# Designing a minibinder for a bacterial Pleckstrin homology domain-containing protein

The target is a bacterial Pleckstrin homology domain-containing protein, or a domain of it: MQLNLTTNRLTIELEWYEQLWAVTLERQMHIPLSRIDRATTEEPQSNWAEIRAPGTFLPGVIKAGTYYTKRGKEFWYVTSDRDYLTLELHDEPYRRIVITIPDNIVWAERIDRSLTELRSDRQIPIE

The starting binder, our first reference: QRRSAKEVFDMLSKLAKENKNDPEGLKQIKEFLKSFKDFLEENPDADDLGIAIFLYEYFKKNFQ

All structures and binding outcomes here come from prediction, and none is measured.

## The target's helix and its neighboring loop

What happens with Q1L at the binder's N-terminus and L55Y in helix 3? Predicted affinity is lower. Like Leu55, Tyr55 lies against target Trp21, and it adds contact with target Leu20 and a hydrogen bond to the backbone of Tyr17. However, binder Phe59 loses Leu20 and Trp21, so the new ring may crowd its neighbor. Binder Leu1 only grazes the target.

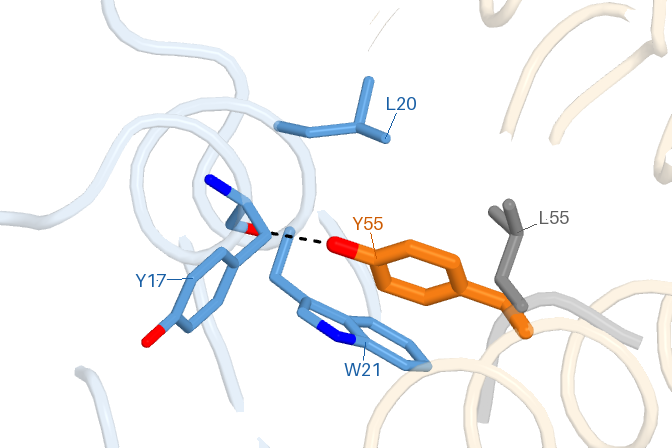
L55Y, with the old side chain gray, the new one orange, and target Tyr17, Leu20 and Trp21 blue. Each close-up shows one of several predicted models, with close polar atoms joined by dashes; the text goes by what most predictions agree on, which may be fewer bonds.

How does Q1I fare with L15N in helix 1? This candidate is far less likely to bind, by the model, which cannot place it reliably. Binder Gln1 has no steady partner, but Leu15 nestles against target Trp16, Gln19 and Leu20. Polar asparagine is probably a poor match for that largely greasy patch.

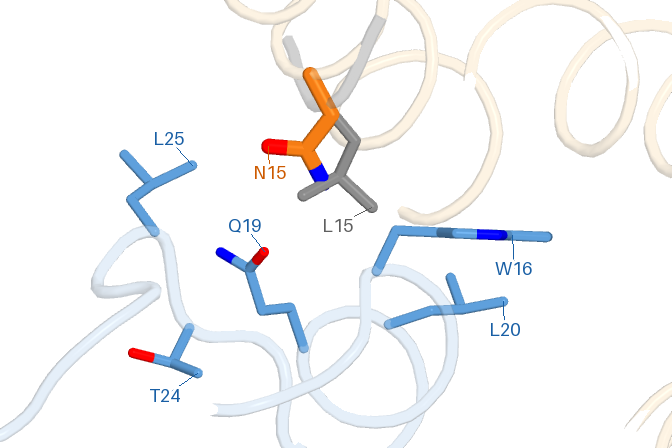
L15N beside target Trp16, Gln19 and Leu20.

What about Q1V with I53H in helix 3? A weaker binder is expected. Binder Val1 brushes target Gly55, position 53 skims target Leu58 with either side chain, and binder Tyr56 gains contact with Leu58. These contacts do not explain the decline.

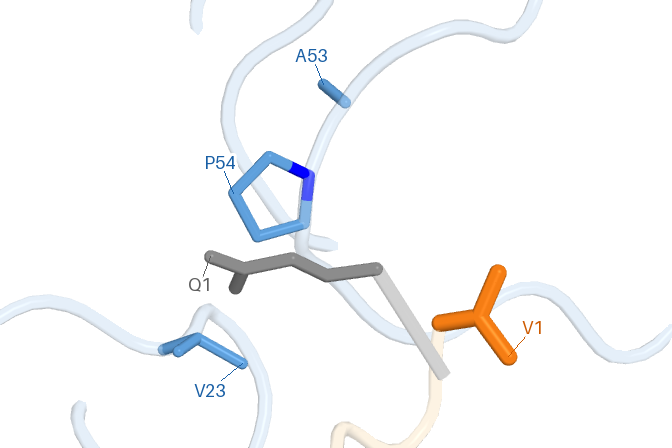
Q1V near target Val23, Ala53 and Pro54.

What follows from L12F in helix 1 plus I53V? Predicted affinity is much lower, and no dependable complex emerges. Binder Ile53 is peripheral, whereas Leu12 fits against target Trp16 and Leu20. Phenylalanine is also hydrophobic, but its rigid ring may be too bulky there.

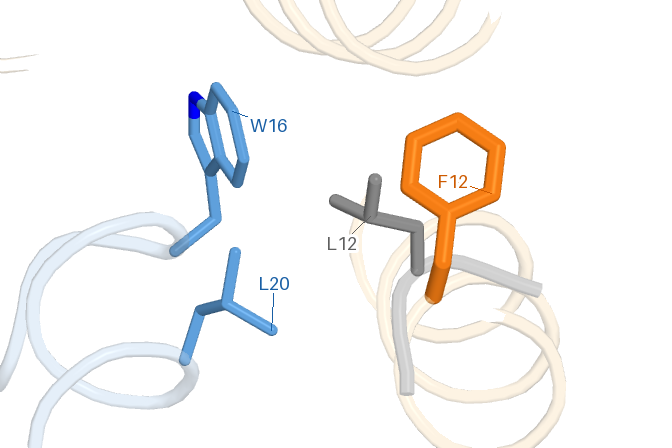
L12F with target Trp16 and Leu20.

How do M11E in helix 1 and L55F work together? The model finds binding much less likely and leaves the arrangement unresolved. In the reference, binder Met11 spans target Gln19, Leu20, Val23, Thr24 and Leu25. Burying a charge there could be costly, as could fitting a ring beside target Trp21.

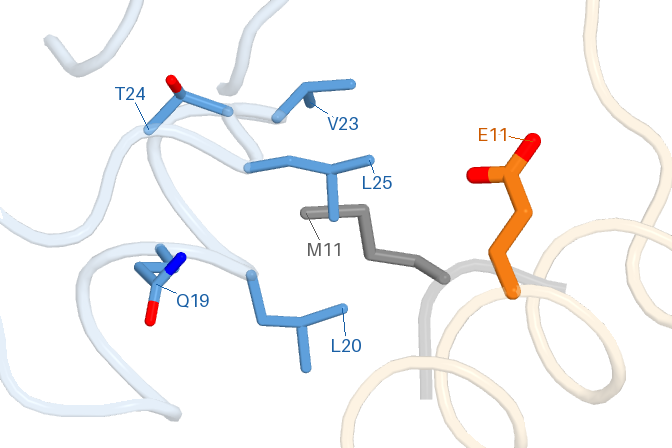
M11E, overlaid on the earlier design's pose, with target Gln19, Leu20, Val23, Thr24 and Leu25.

What if Q1F accompanies L12D? This is expected to be a far weaker binder, with no trustworthy placement. Aspartate puts a charge where binder Leu12 meets target Trp16 and Leu20, which presumably cannot compensate it for losing water.

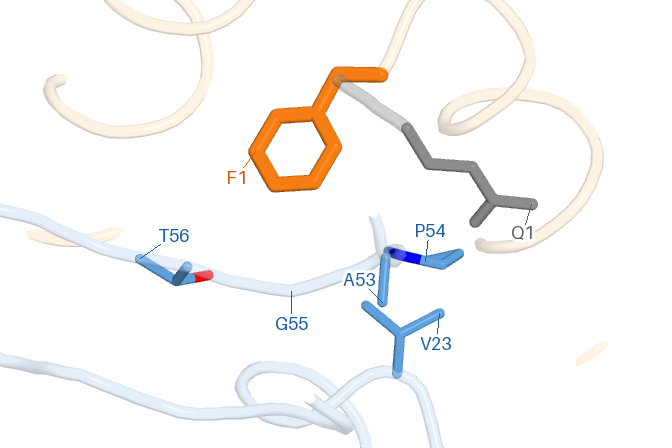
Q1F near target Val23, Ala53, Pro54, Gly55 and Thr56.

## Around target Trp16, Leu20 and Trp21

Where do G25T in helix 2 and L55I lead? Predicted affinity is higher, and this candidate becomes the reference. Binder Gly25 hardly reaches target Trp16, while Thr25 rests against it, although binder Leu12 loses that contact. Ile55 keeps leucine's contact with target Trp21. Threonine's side chain plausibly covers more of the Trp16 ring, but neither substitution is tested alone.

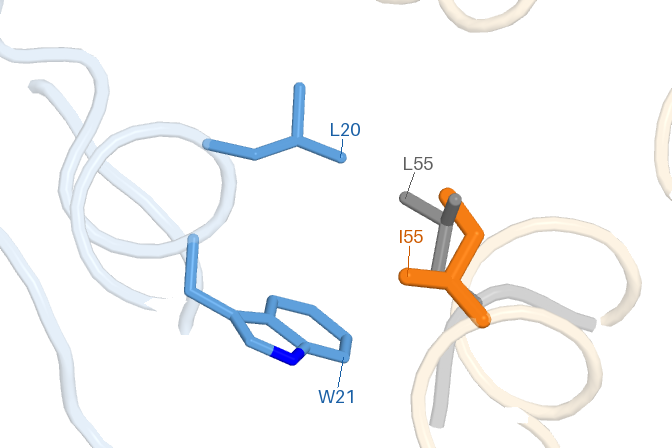
L55I beside target Leu20 and Trp21.

What is the effect of E18P in helix 1 with F32V in helix 2? By the model, binding becomes far less likely, and the binder's position is uncertain. Binder Glu18 now only brushes target Gln19 and Leu25, but proline can disrupt a helix. Valine may also leave a gap where binder Phe32 meets target Trp16 and Leu20.

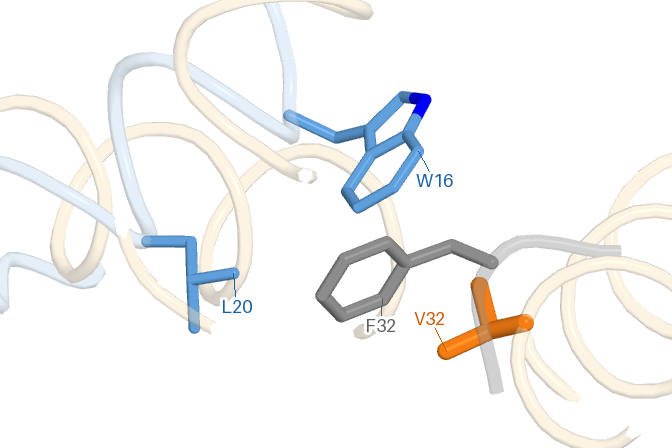
F32V, overlaid on the earlier design's pose, with target Trp16 and Leu20.

How does helix 1 respond to V8I and M11Y? Predicted affinity is much lower. Binder position 8 still just grazes target Leu20. Tyr11 keeps methionine's partners and adds hydrogen bonds to the backbones of target Gln19 and Thr24. Binder Leu12 regains target Trp16, but Leu15 and Phe32 both lose target Leu20. The new bonds may come at the expense of central packing.

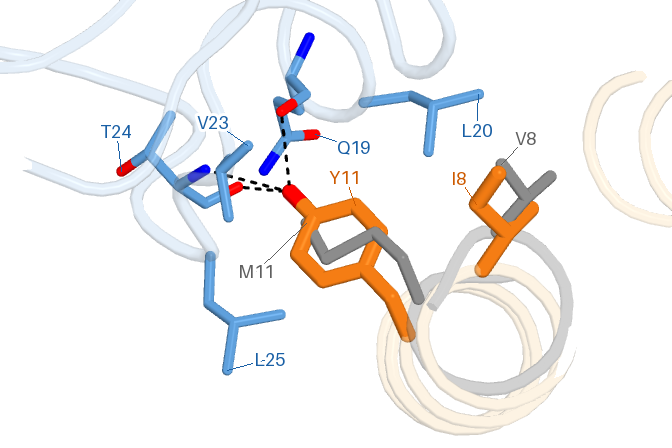
M11Y and V8I with target Gln19, Leu20, Val23, Thr24 and Leu25.

What comes of F32D with F63M in helix 3? A much weaker binder is expected, without a convincing docked structure. The binder gives up Phe32 against target Trp16 and Leu20, and Phe63 against target Trp16 and Tyr17. Both the lost aromatic packing and the added charge could hurt.

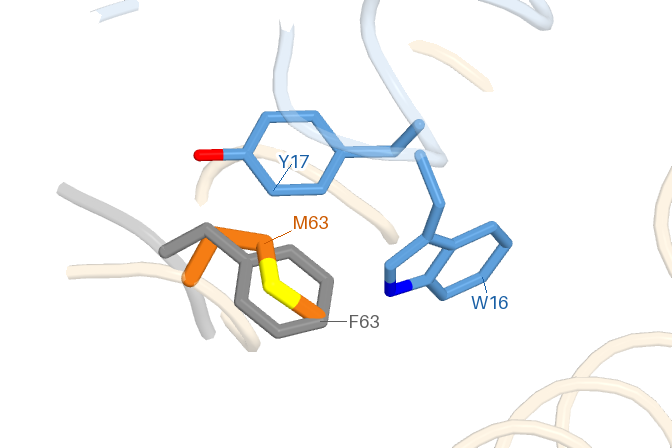
F63M beside target Trp16 and Tyr17.

What about Q28E in helix 2 with I55L? Predicted affinity is about the same, so the reference stays. Like glutamine, binder Glu28 touches target Trp16 and hydrogen-bonds to it, as either can accept a bond from an indole NH. Leu55 retains target Trp21, while binder Leu12 loses target Leu20. Tolerance of leucine's return hints that Thr25 matters more to the earlier gain.

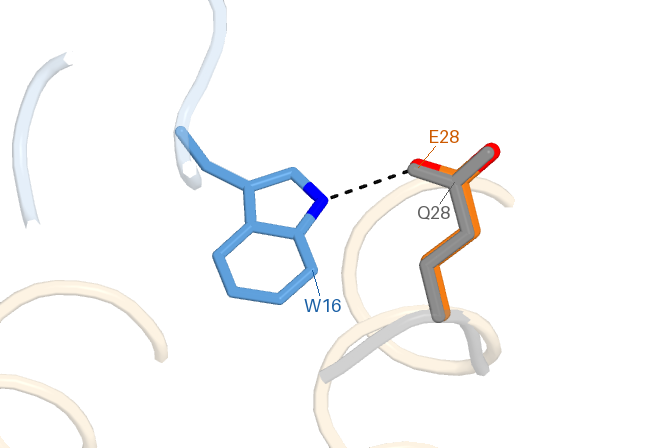
Q28E beside target Trp16.

How does L12F fare with Y56L in helix 3? The candidate is much less likely to bind, by the model, and has no settled orientation. Binder Leu12 touches target Leu20 in the reference, and Tyr56 bridges target Trp21 and Val61, a span leucine may not cover. Both candidates carrying Phe12 fall sharply, which casts suspicion on it without isolating it.

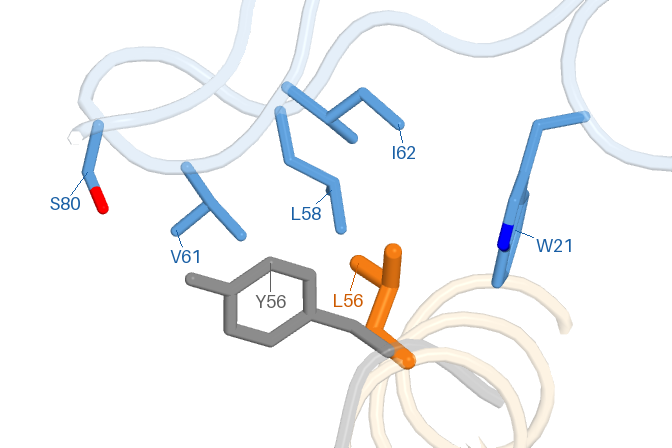
Y56L with target Trp21, Leu58 and Val61.

What happens when L15I joins S35I in helix 2? Expected binding strength is essentially unchanged, and neither is kept. Binder Ile15 holds target Gln19 and Leu20 but drops Trp16, which binder Leu12 picks up. Binder Phe32 loses Leu20, and position 35 has no steady partner either way. Unlike asparagine, isoleucine may preserve enough hydrophobic surface at position 15.

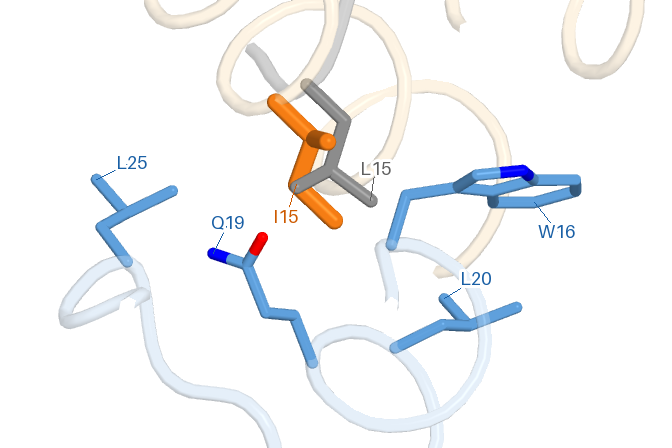
L15I with target Trp16, Gln19, Leu20 and Leu25.

## The rim of the interface and its hydrophobic center

What do R3L in the N-terminal loop and E18Q bring? The candidate is expected to be a stronger binder and becomes the reference. Binder Arg3 has no steady contact, whereas Leu3 settles onto target Leu20 and Val23, natural partners for a nonpolar side chain. Gln18 replaces glutamate's glancing contacts with hydrogen bonds to target Gln19 and the backbone of Leu25.

Binder Gln1 also gains hydrogen bonds to the backbones of target Ala53 and Phe57, while binder Met11 loses target Leu25 and binder Leu12 loses target Leu20. The gain could reflect an anchored N-terminus, the bonds from Gln18, or both.

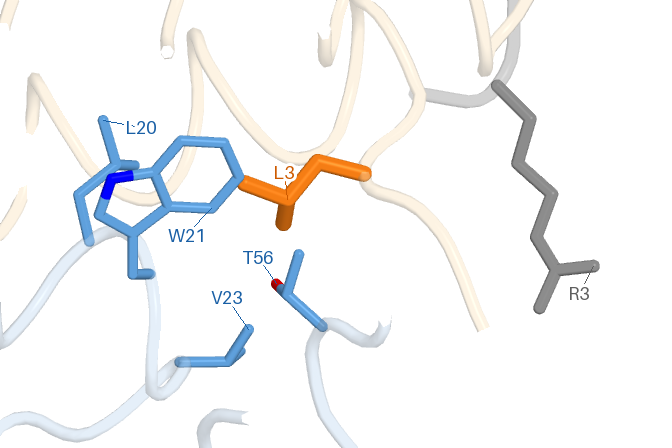
R3L, with the old binder overlaid on the new pose, near target Leu20, Trp21, Val23 and Thr56.

And R2L in the same loop, with I55M? Predicted affinity is higher, and both substitutions carry forward. Binder Leu2, like arginine, only skims the target strand around Phe57 and Leu58, and Met55 keeps target Trp21. Binder Gln1 loses its bond to target Ala53, and binder Phe32 and Ala52 lose target Leu20 and Leu58, respectively. Flexible methionine might fit the ring better, but the contacts leave the gain unexplained.

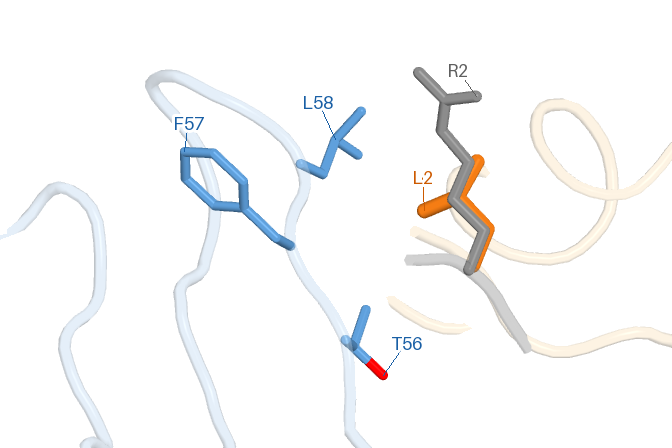
R2L near target Thr56, Phe57 and Leu58.

What if M11N is paired with Q28I? The model finds binding about equally likely, and the reference stands. Binder Asn11 only grazes target Leu20 and Val23, where methionine makes closer contact. Ile28 stays against target Trp16 without the hydrogen bond. Binder Leu3 loses target Leu20, and binder Asn19 loses its hydrogen bond to target Arg27. Neither Met11 nor the Gln28 bond appears essential in this setting.

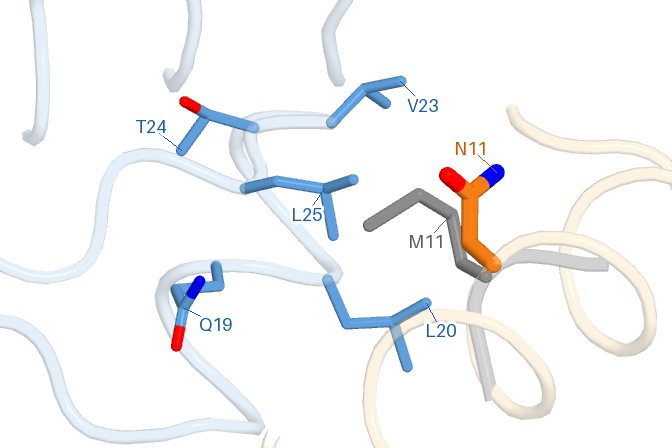
M11N with target Gln19, Leu20, Val23, Thr24 and Leu25.

How does helix 3 take M55I and F59L? Predicted affinity holds roughly level, and neither is retained. Binder Ile55 still meets target Trp21. Leu59 keeps target Tyr17 and Trp21 but lacks phenylalanine's reach to Trp16 and Leu20. Binder Phe32 regains Leu20, perhaps compensating.

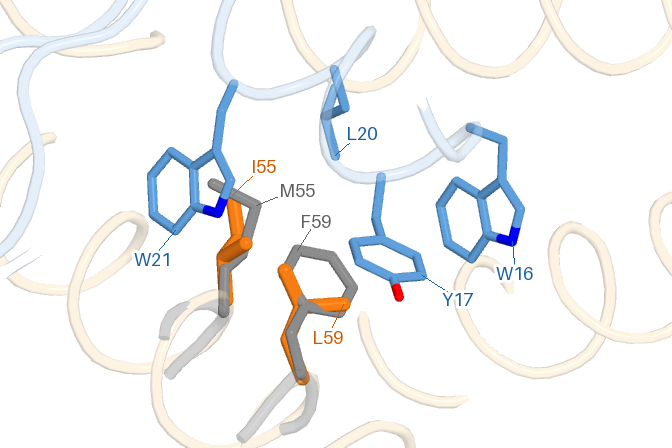
F59L and M55I with target Trp16, Tyr17, Leu20 and Trp21.

## The whole interface

The best design overall carries R2L, R3L, E18Q, G25T and L55M, and its predicted affinity is far higher than the starting binder's: QLLSAKEVFDMLSKLAKQNKNDPETLKQIKEFLKSFKDFLEENPDADDLGIAIFMYEYFKKNFQ

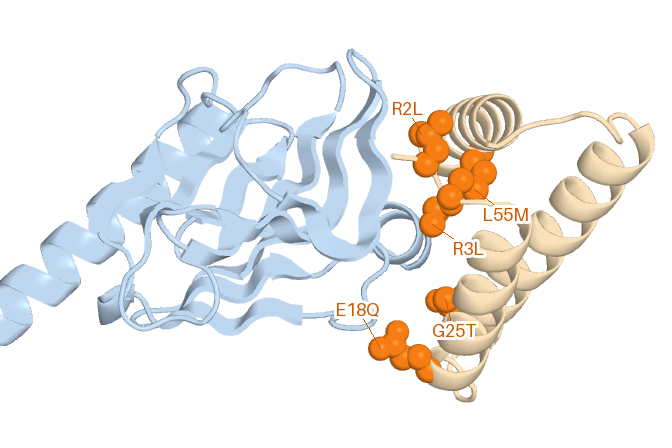
The final complex, with the target pale blue, the binder pale orange, and side chains that differ from the start as orange spheres.

The predictions favor a close-fitting, mostly nonpolar cover for target Trp16, Tyr17, Leu20 and Trp21. Since substitutions come in pairs, individual preferences remain inferences. Binder Leu12, Leu15, Thr25, Ile29, Phe32 and Phe63 surround Trp16, while binder Met55, Tyr56 and Phe59 enclose Trp21. Aliphatic side chains appear to suit binder positions 12, 15 and 55, and aromatic ones positions 32, 56 and 63, with leucine tolerated at 59.

At the rim, the predictions favor binder Leu3 against target Leu20 and Val23, together with binder Gln18 hydrogen-bonding to target Gln19 and the Leu25 backbone. Binder positions 11 and 28 allow some variation.

They disfavor binders with a charge at 11, 12 or 32, asparagine at 15, aromatic rings at 11, 12 or 55, proline at 18, or smaller side chains at 32 or 56. An added hydrogen bond appears to be a poor trade when neighboring binder residues lose their packing on target Leu20 and Trp21 to make room for a ring.